# Tuning a minibinder against a bacterial DUF1330 protein

The surface this binder covered lies on a bacterial DUF1330 domain-containing protein and has two parts. One is the end of a strand and the helix that follows it, where a proline sits among charged side chains. The other is a pair of loops presenting glycines, a glutamate, a phenylalanine and a second proline, with an arginine on the adjoining strand.

Target sequence: MMSGYVIFNIKITNPENYKEYIEKVKPVAEKFGAEYIVRGGEFELIEGNWEHPRTIVIKFPSYEKAQEWYNSEEYKPIKKIRLDNAISNGIIIKGE

Starting sequence of the 84-residue helical minibinder: DLEEVFRDLMVIREMAKMGLRGDMIANVRALGREHPEISRDIVEEIVDIARREPLEEAFERILRIIEKHYPQYRDVVEEVRRRR

In silico complex, binder last:
């Protein structure tokens, strides 16, 4: 079974409101088997552009579990906090 | 743009308040990329401070470094200080 990964690249626009997202998202994602691999770590831009300063990498047991989490009723109100208080790029990608 | 610098500094402050060192450093580097008038040497000095010191103390030193070297940002720094 191949793992699924969610990668977010986030520019927080309202940090006081965004704190709630940071606090709430991890427990909910973990119910879907998520493992946070990177959660806002320092990075070096080595080539090209990496638009936003906050990078998140989340491993899920499968691509389908990542999709289930992203589209879940539990995540929906939490997702809204991020969408309202940040600019983000995101992908779900199949692993090995 | 002064409003962008203000917003970027407010994010950096919140990262410091939340104890998120990696995010704080990443946002300092983003500040340098988005505002190239801030020299690379100054950005690296600020990053070194953020790596070594308690984060809220580091943020205050960062504000002092910015206002010392970039008088055009003094009003921005003062506004950041007002919005505790």
């Amino acid at each position: 079974m191949m793992s699924g990964y969610v990668i977010f690249n986030i520019k927080i626009t309202n940090p006081e409101n965004y704190k709630e997202y940071i606090e709430k998202v991890k427990p909910v994602a973990e119910k879907f088997g998520a493992e946070y691999i990177v959660r806002g770590g320092e990075f070096e831009l080595i080539e090209g552009n990496w638009e936003h300063p906050r990078t998140i990498v989340i491993k899920f047991p499968s691509y389908e579990k990542a999709q289930e989490w992203y589209n879940s009723e539990e995540y929906k109100p939490i997702k809204k906090i991020r969408l309202d208080n940040a600019i983000s790029n995101g992908i779900i990608i199949k692993g090995e | 743009d002064l409003e962008e610098v203000f917003r970027d500094l407010m994010v950096i402050r919140e990262m410091a308040k939340m104890g998120l060192r990696g995010d704080m450093i990443a946002n300092v580097r983003a500040l340098g990329r988005e505002h190239p008038e801030i020299s690379r040497d100054i950005v690296e000095e600020i990053v070194d401070i953020a790596r070594r010191e308690p984060l809220e103390e580091a943020f205050e030193r960062i504000l002092r470094i910015i206002e010392k070297h970039y008088p055009q940002y003094r009003d921005v720094v003062e506004e950041v200080r007002r919005r505790r």

In the starting model, binder helix 1 lay against the target helix around P15, while binder helices 2 and 3 met the loops around target E42 and P53. Each trial made one mutation in the current lead, the best design up to that point. All structures and binding outcomes here were predicted by computer, and none was measured.

## Trial 1: R7A

Binder R7, on helix 1, had no consistent contact with the target. Cutting it back to alanine left computed binding about the same. The alanine found no partner either, suggesting that this position lay outside the working interface. The starting design remained the current lead.

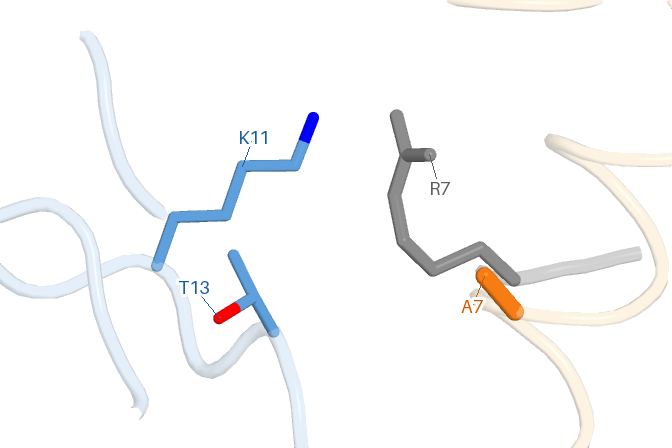
Binder mutation R7A, with the old side chain in gray, the new one in orange, and target K11 and T13 in blue. Here and below, any dashes link polar atoms that lie close in one sampled model; the discussion ignores those that don't recur across predictions.

## Trial 2: R51L

On binder helix 3, R51 formed a salt bridge with target E42. With leucine in its place, the design was predicted to bind worse and was set aside. The binder could no longer be placed reliably, so there were no new contacts to interpret. A likely cause is that leucine offers no polar group to a carboxylate.

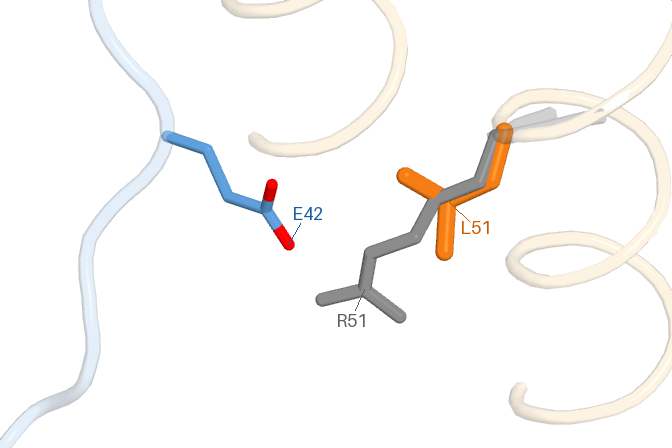
Binder mutation R51L with target E42.

## Trial 3: E34F

E34, on binder helix 2, made a salt bridge with target K11 and was changed to phenylalanine. The modelled interface neither improved nor deteriorated appreciably, and the mutation was not kept. The ring rested against target K11 and P53, while binder R33 gained a hydrogen bond to the backbone of target E51. Either these contacts compensated for the salt bridge, or it had contributed little.

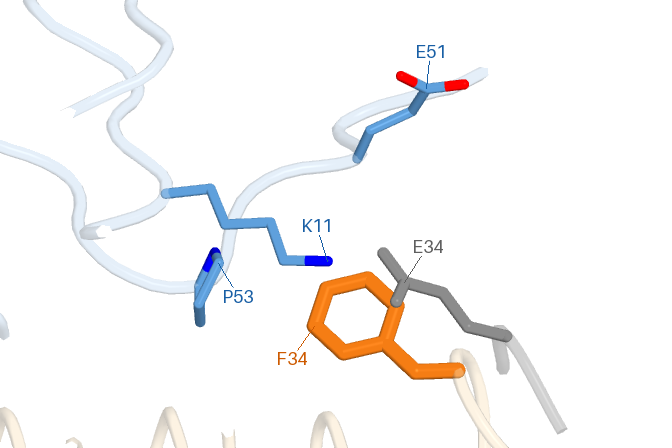
Binder mutation E34F with target K11, E51 and P53.

## Trial 4: E34D

Aspartate at the same position preserved the charge facing target K11 on a shorter side chain. Computed binding held steady, and E34 stayed. D34 only grazed the lysine, which suggests that the original salt bridge was dispensable, as ion pairs exposed to water often are.

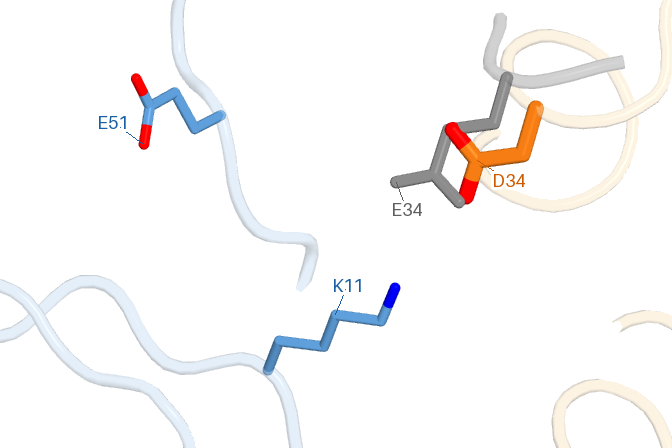
Binder mutation E34D with target K11 and E51.

## Trial 5: N27A

N27, on binder helix 2, lay against target P53. Replacing it with alanine was computed to be unfavorable, so the asparagine was retained. A27 made no lasting contact, and binder D23 stopped packing against target R54. Binder M15 and R33 picked up target I22 and F43, respectively, but apparently these gains could not offset the looser fit around P53.

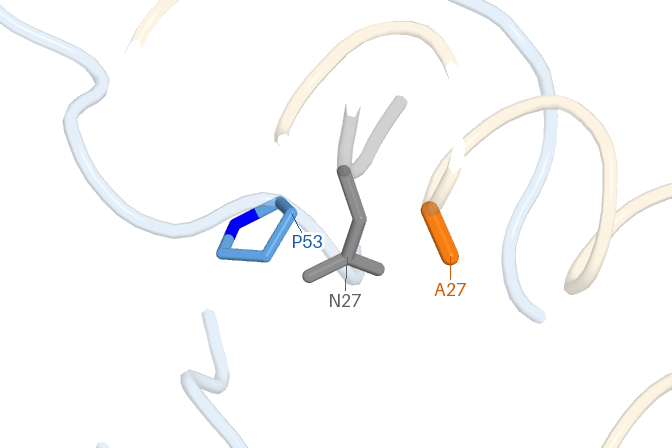
Binder mutation N27A with target P53.

## Trial 6: A26W

The neighboring binder residue, A26, also touched target P53, and its methyl group was exchanged for tryptophan's double ring. Computed binding went down, and the mutation was dropped. No dependable bound arrangement emerged; the large, rigid ring may have exceeded the space between the binder helix and the target loops.

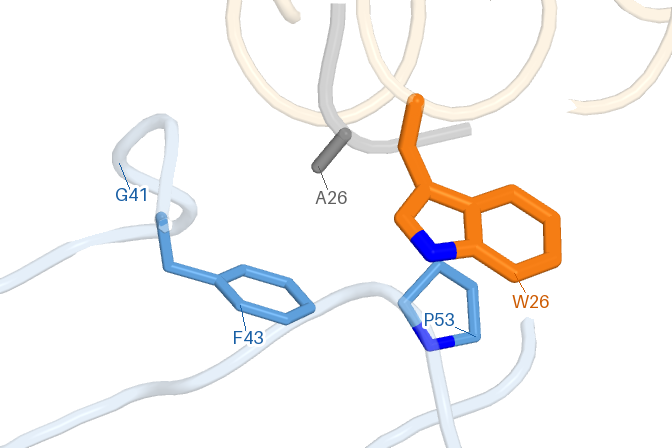
Binder mutation A26W with target G41, F43 and P53.

## Trial 7: L20V

L20, in the loop between binder helices 1 and 2, only brushed target I22. The valine variant was predicted to bind worse and was discarded. Its position on the target was uncertain, and so faint an original contact does not explain the loss. Valine branches next to the backbone and might have disturbed the loop's shape.

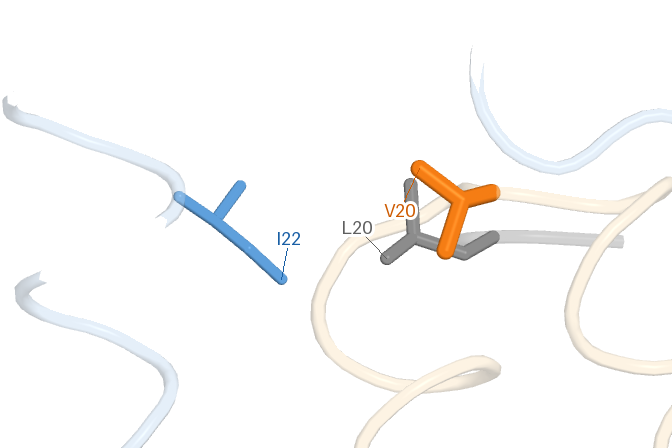
Binder mutation L20V with target I22.

## Trial 8: E14A

E14, on binder helix 1, leaned on target P15 with its negative charge close to that of target E16. Alanine made no clear difference to computed binding and was not adopted. It still touched P15 and removed the like-charge pairing, so that repulsion had probably cost little.

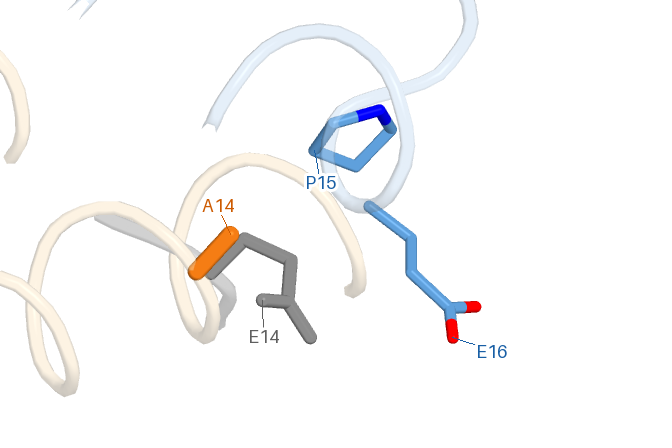
Binder mutation E14A with target P15 and E16.

## Trial 9: D23E

D23, early in binder helix 2, packed against target G40 and R54, making a backbone-to-backbone hydrogen bond with the glycine and a salt bridge with the arginine. When it was lengthened to glutamate, the modelled interface deteriorated, so D23 stayed. The variant had no trustworthy placement. Since the charge was unchanged, side-chain length and geometry seem to have mattered here.

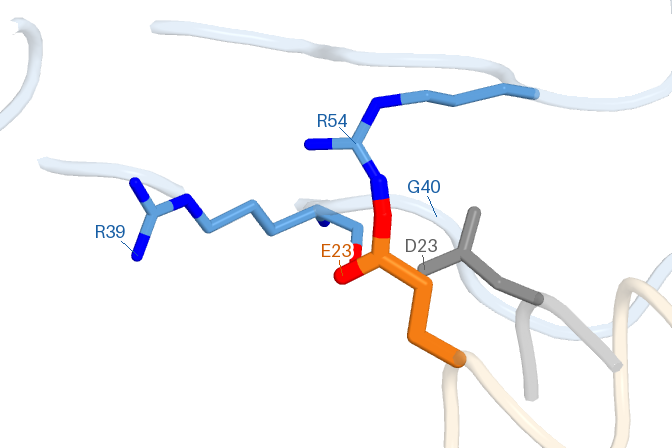
Binder mutation D23E with target R39, G40 and R54.

## Trial 10: R51Y

Binder R51, the salt-bridge partner of target E42, was next changed to tyrosine. The design was predicted to bind about as well as the current lead, which kept its arginine. Y51 hydrogen-bonded to E42, and a backbone hydrogen bond between binder G22 and target E42 replaced the one between binder D23 and target G40. Taken with R51L, this suggests that E42 needed a hydrogen-bond donor here, though not necessarily a charged one.

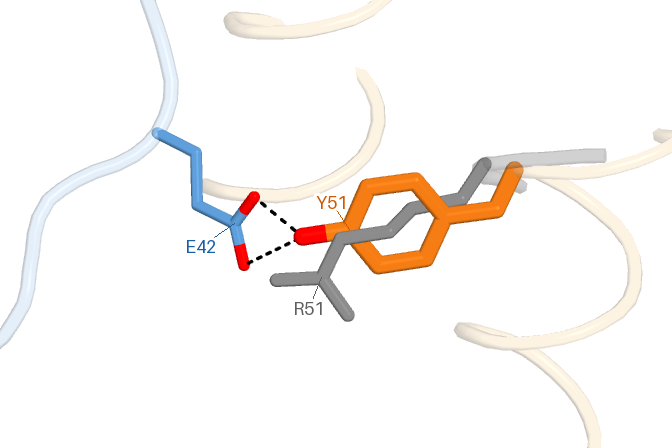
Binder mutation R51Y with target E42.

## Trial 11: I25A

I25, on binder helix 2, pressed against target E42. Trimming it to alanine lowered computed binding, and isoleucine was retained. The model did not settle on a reliable complex. Glutamate has a nonpolar stem beneath its charge, and alanine was plausibly too short to cover it.

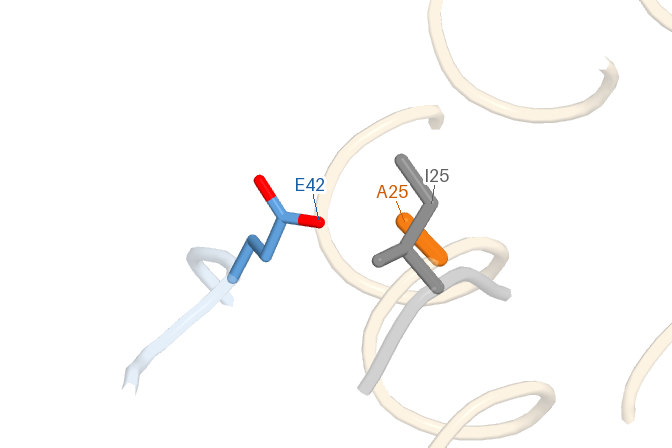
Binder mutation I25A with target E42.

## Trial 12: A26L

Binder A26, resting on target P53, was this time replaced by leucine. The modelled interface improved, and the A26L design became the current lead.

L26 reached across target G40, E42, F43, P53 and R54. Helix 1 also engaged further: binder D8 formed a salt bridge with target K11, binder V11 met target T13, and binder M15 met target I12. Binder D23 gave up its contacts with target G40 and its packing against R54. Leucine probably filled a space between the loops that alanine left empty and tryptophan could not fit.

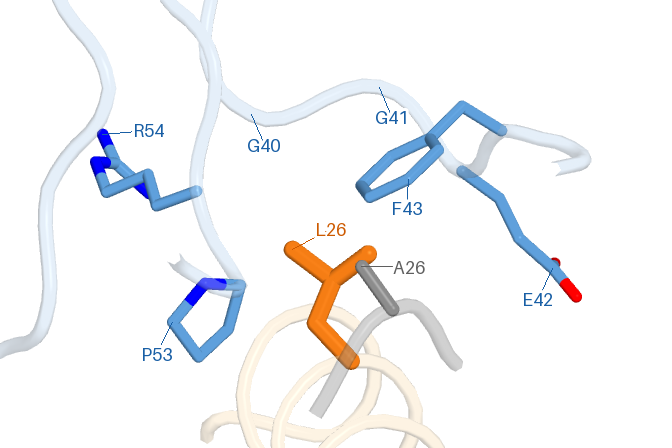
Binder mutation A26L with target G40, G41, E42, F43, P53 and R54.

## Trial 13: R33Y

In the current lead, R33 on binder helix 2 lay against target F43. Tyrosine there was computed to be unfavorable and was not carried forward. Y33 contacted target L45 instead, so arginine's long, flexible chain may have been better able to follow the surface of F43.

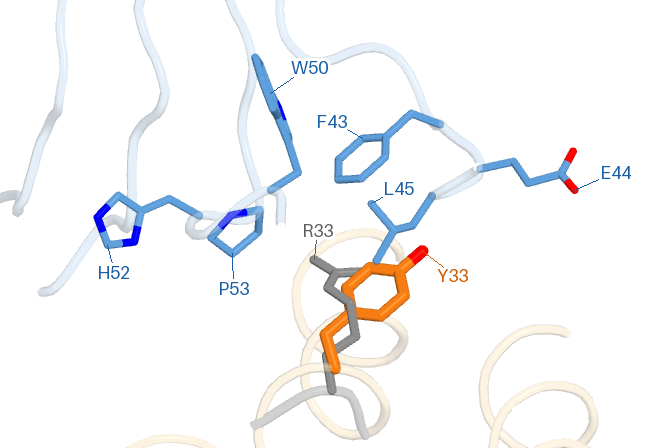
Binder mutation R33Y with target residues including F43, L45 and P53.

## Trial 14: V11S

V11, on binder helix 1, sat snugly against target T13 and P15. With serine substituted, computed binding fell sharply, and valine stayed. S11 merely skimmed target I12, T13 and P15, and binder L26 lost its contact with target F43. The small polar side chain likely removed a hydrophobic support that helped seat the whole binder.

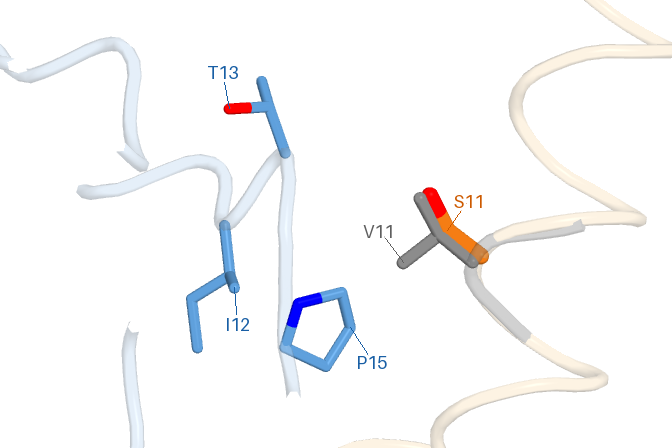
Binder mutation V11S with target I12, T13 and P15.

## Trial 15: M18V

Farther along binder helix 1, M18 stretched over target P15, E16 and K19. Changed to valine, it gave a design predicted to bind better, and M18V joined A26L in the current lead.

V18 still packed against P15 and E16, and its backbone hydrogen-bonded to K19. Packing returned between binder D23 and target R54 and between binder I25 and target E42, although binder L26 lost target F43. A compact side chain may have let the helices settle together more closely, with less flexibility to surrender on binding than methionine has.

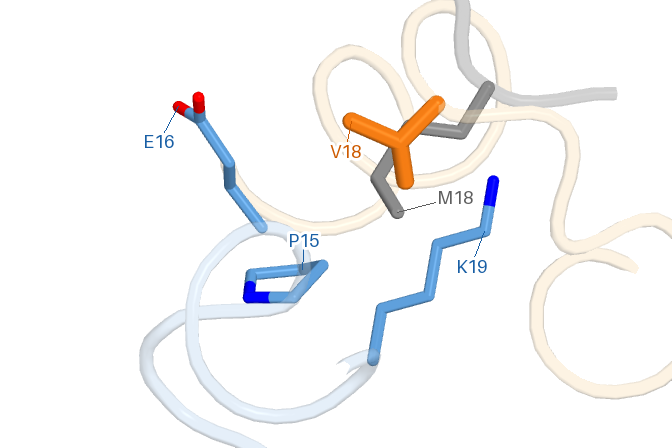
Binder mutation M18V with target P15, E16 and K19.

## Trial 16: L26N

Binder L26, now nestled among target G40, E42, P53 and R54, was changed to asparagine, which is similar in size but polar. The modelled interface deteriorated greatly, so leucine remained.

N26 hydrogen-bonded to the backbone of target G41, F43 and P53 and packed against E42, F43 and P53, while binder L20 gained contact with target I22. Such a list can look attractive, but an amide must shed bound water to enter an interface. The new hydrogen bonds probably failed to repay both that cost and the loss of leucine's hydrophobic packing.

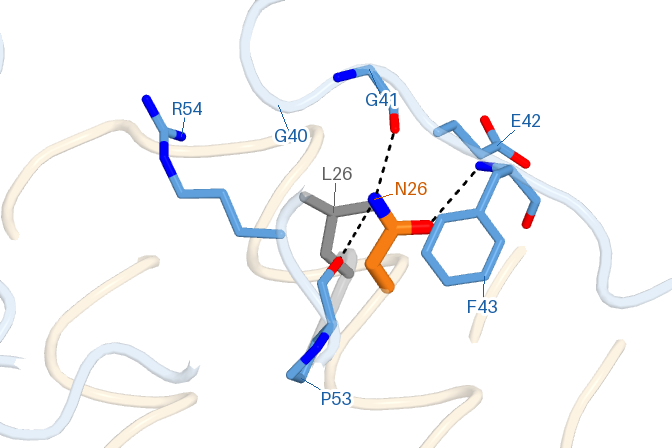
Binder mutation L26N with target G40, G41, E42, F43, P53 and R54.

## Trial 17: E14R

Binder E14 still touched target P15 near the negative charge of target E16, and arginine reversed its charge. Computed binding was essentially unchanged, as was the current lead. R14 packed against P15 and E16, formed a salt bridge with E16 and hydrogen-bonded to target N14. With glutamate, alanine and arginine all faring alike, charge here appeared to matter little.

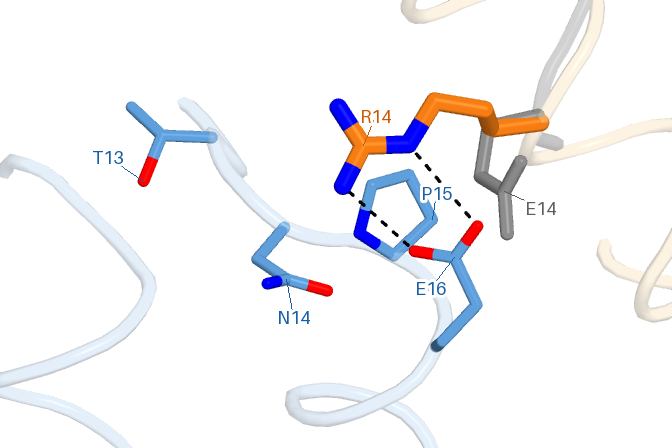
Binder mutation E14R with target T13, N14, P15 and E16.

## Trial 18: D8S

By this stage D8, on binder helix 1, made only glancing contact with target K11. Serine was computed to be neutral and was not taken up. It had no regular partner on the target, suggesting that the current lead did not depend on this position.

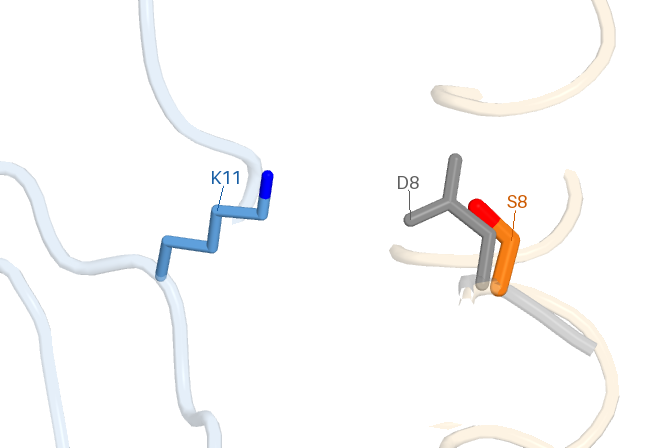
Binder mutation D8S with target K11.

## Trial 19: I25K

Binder I25, packed against target E42, was replaced by lysine. The variant was predicted to bind worse and was set aside. K25 formed a salt bridge with E42 in place of the packing. Together with I25A, this points to a need for nonpolar bulk here, perhaps because binder R29 and R51 already supplied E42 with positive charge.

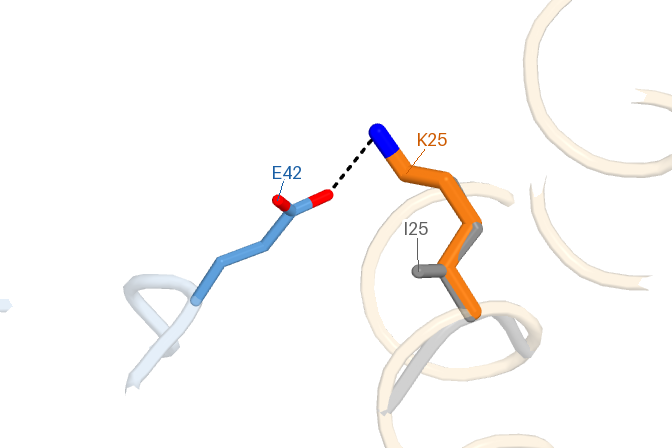
Binder mutation I25K with target E42.

## The final design: A26L/M18V

The best design overall carried A26L/M18V. It was predicted to bind far better than the starting design, and its interface was modelled with confidence.

Final sequence: DLEEVFRDLMVIREMAKVGLRGDMILNVRALGREHPEISRDIVEEIVDIARREPLEEAFERILRIIEKHYPQYRDVVEEVRRRR

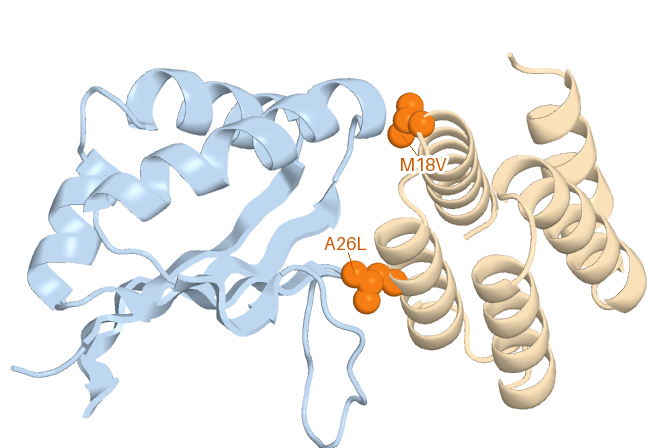
The final complex, with the target in pale blue, the binder in pale orange and the A26L/M18V side chains as orange spheres.

## What this target wants from a binder

At the target loops, the predictions favored a medium-sized hydrophobic side chain at binder position 26, between target E42 and P53. Leucine did better than alanine, whereas tryptophan did worse than alanine and asparagine far worse than leucine. Around it, the models preferred the short acid of binder D23 at target R54, binder N27 over alanine at target P53, and binder R33 over tyrosine at target F43. Target E42 was best served by nonpolar packing from binder I25 and a hydrogen-bond donor, arginine or tyrosine, at binder position 51.

Around target P15, the predictions favored compact hydrophobic residues, with valine at binder positions 11 and 18, and they preferred leucine to valine at position 20 in the adjoining loop. Binder positions 7, 8, 14 and 34 tolerated the mutations tried.

The predictions argued against making positions 11, 25 or 26 polar, overfilling 26, shrinking 25 or 27, lengthening 23, or removing the donor at 51. On this surface, computed binding rose with well-fitted nonpolar side chains, while a new salt bridge or hydrogen bond was no assurance of a gain.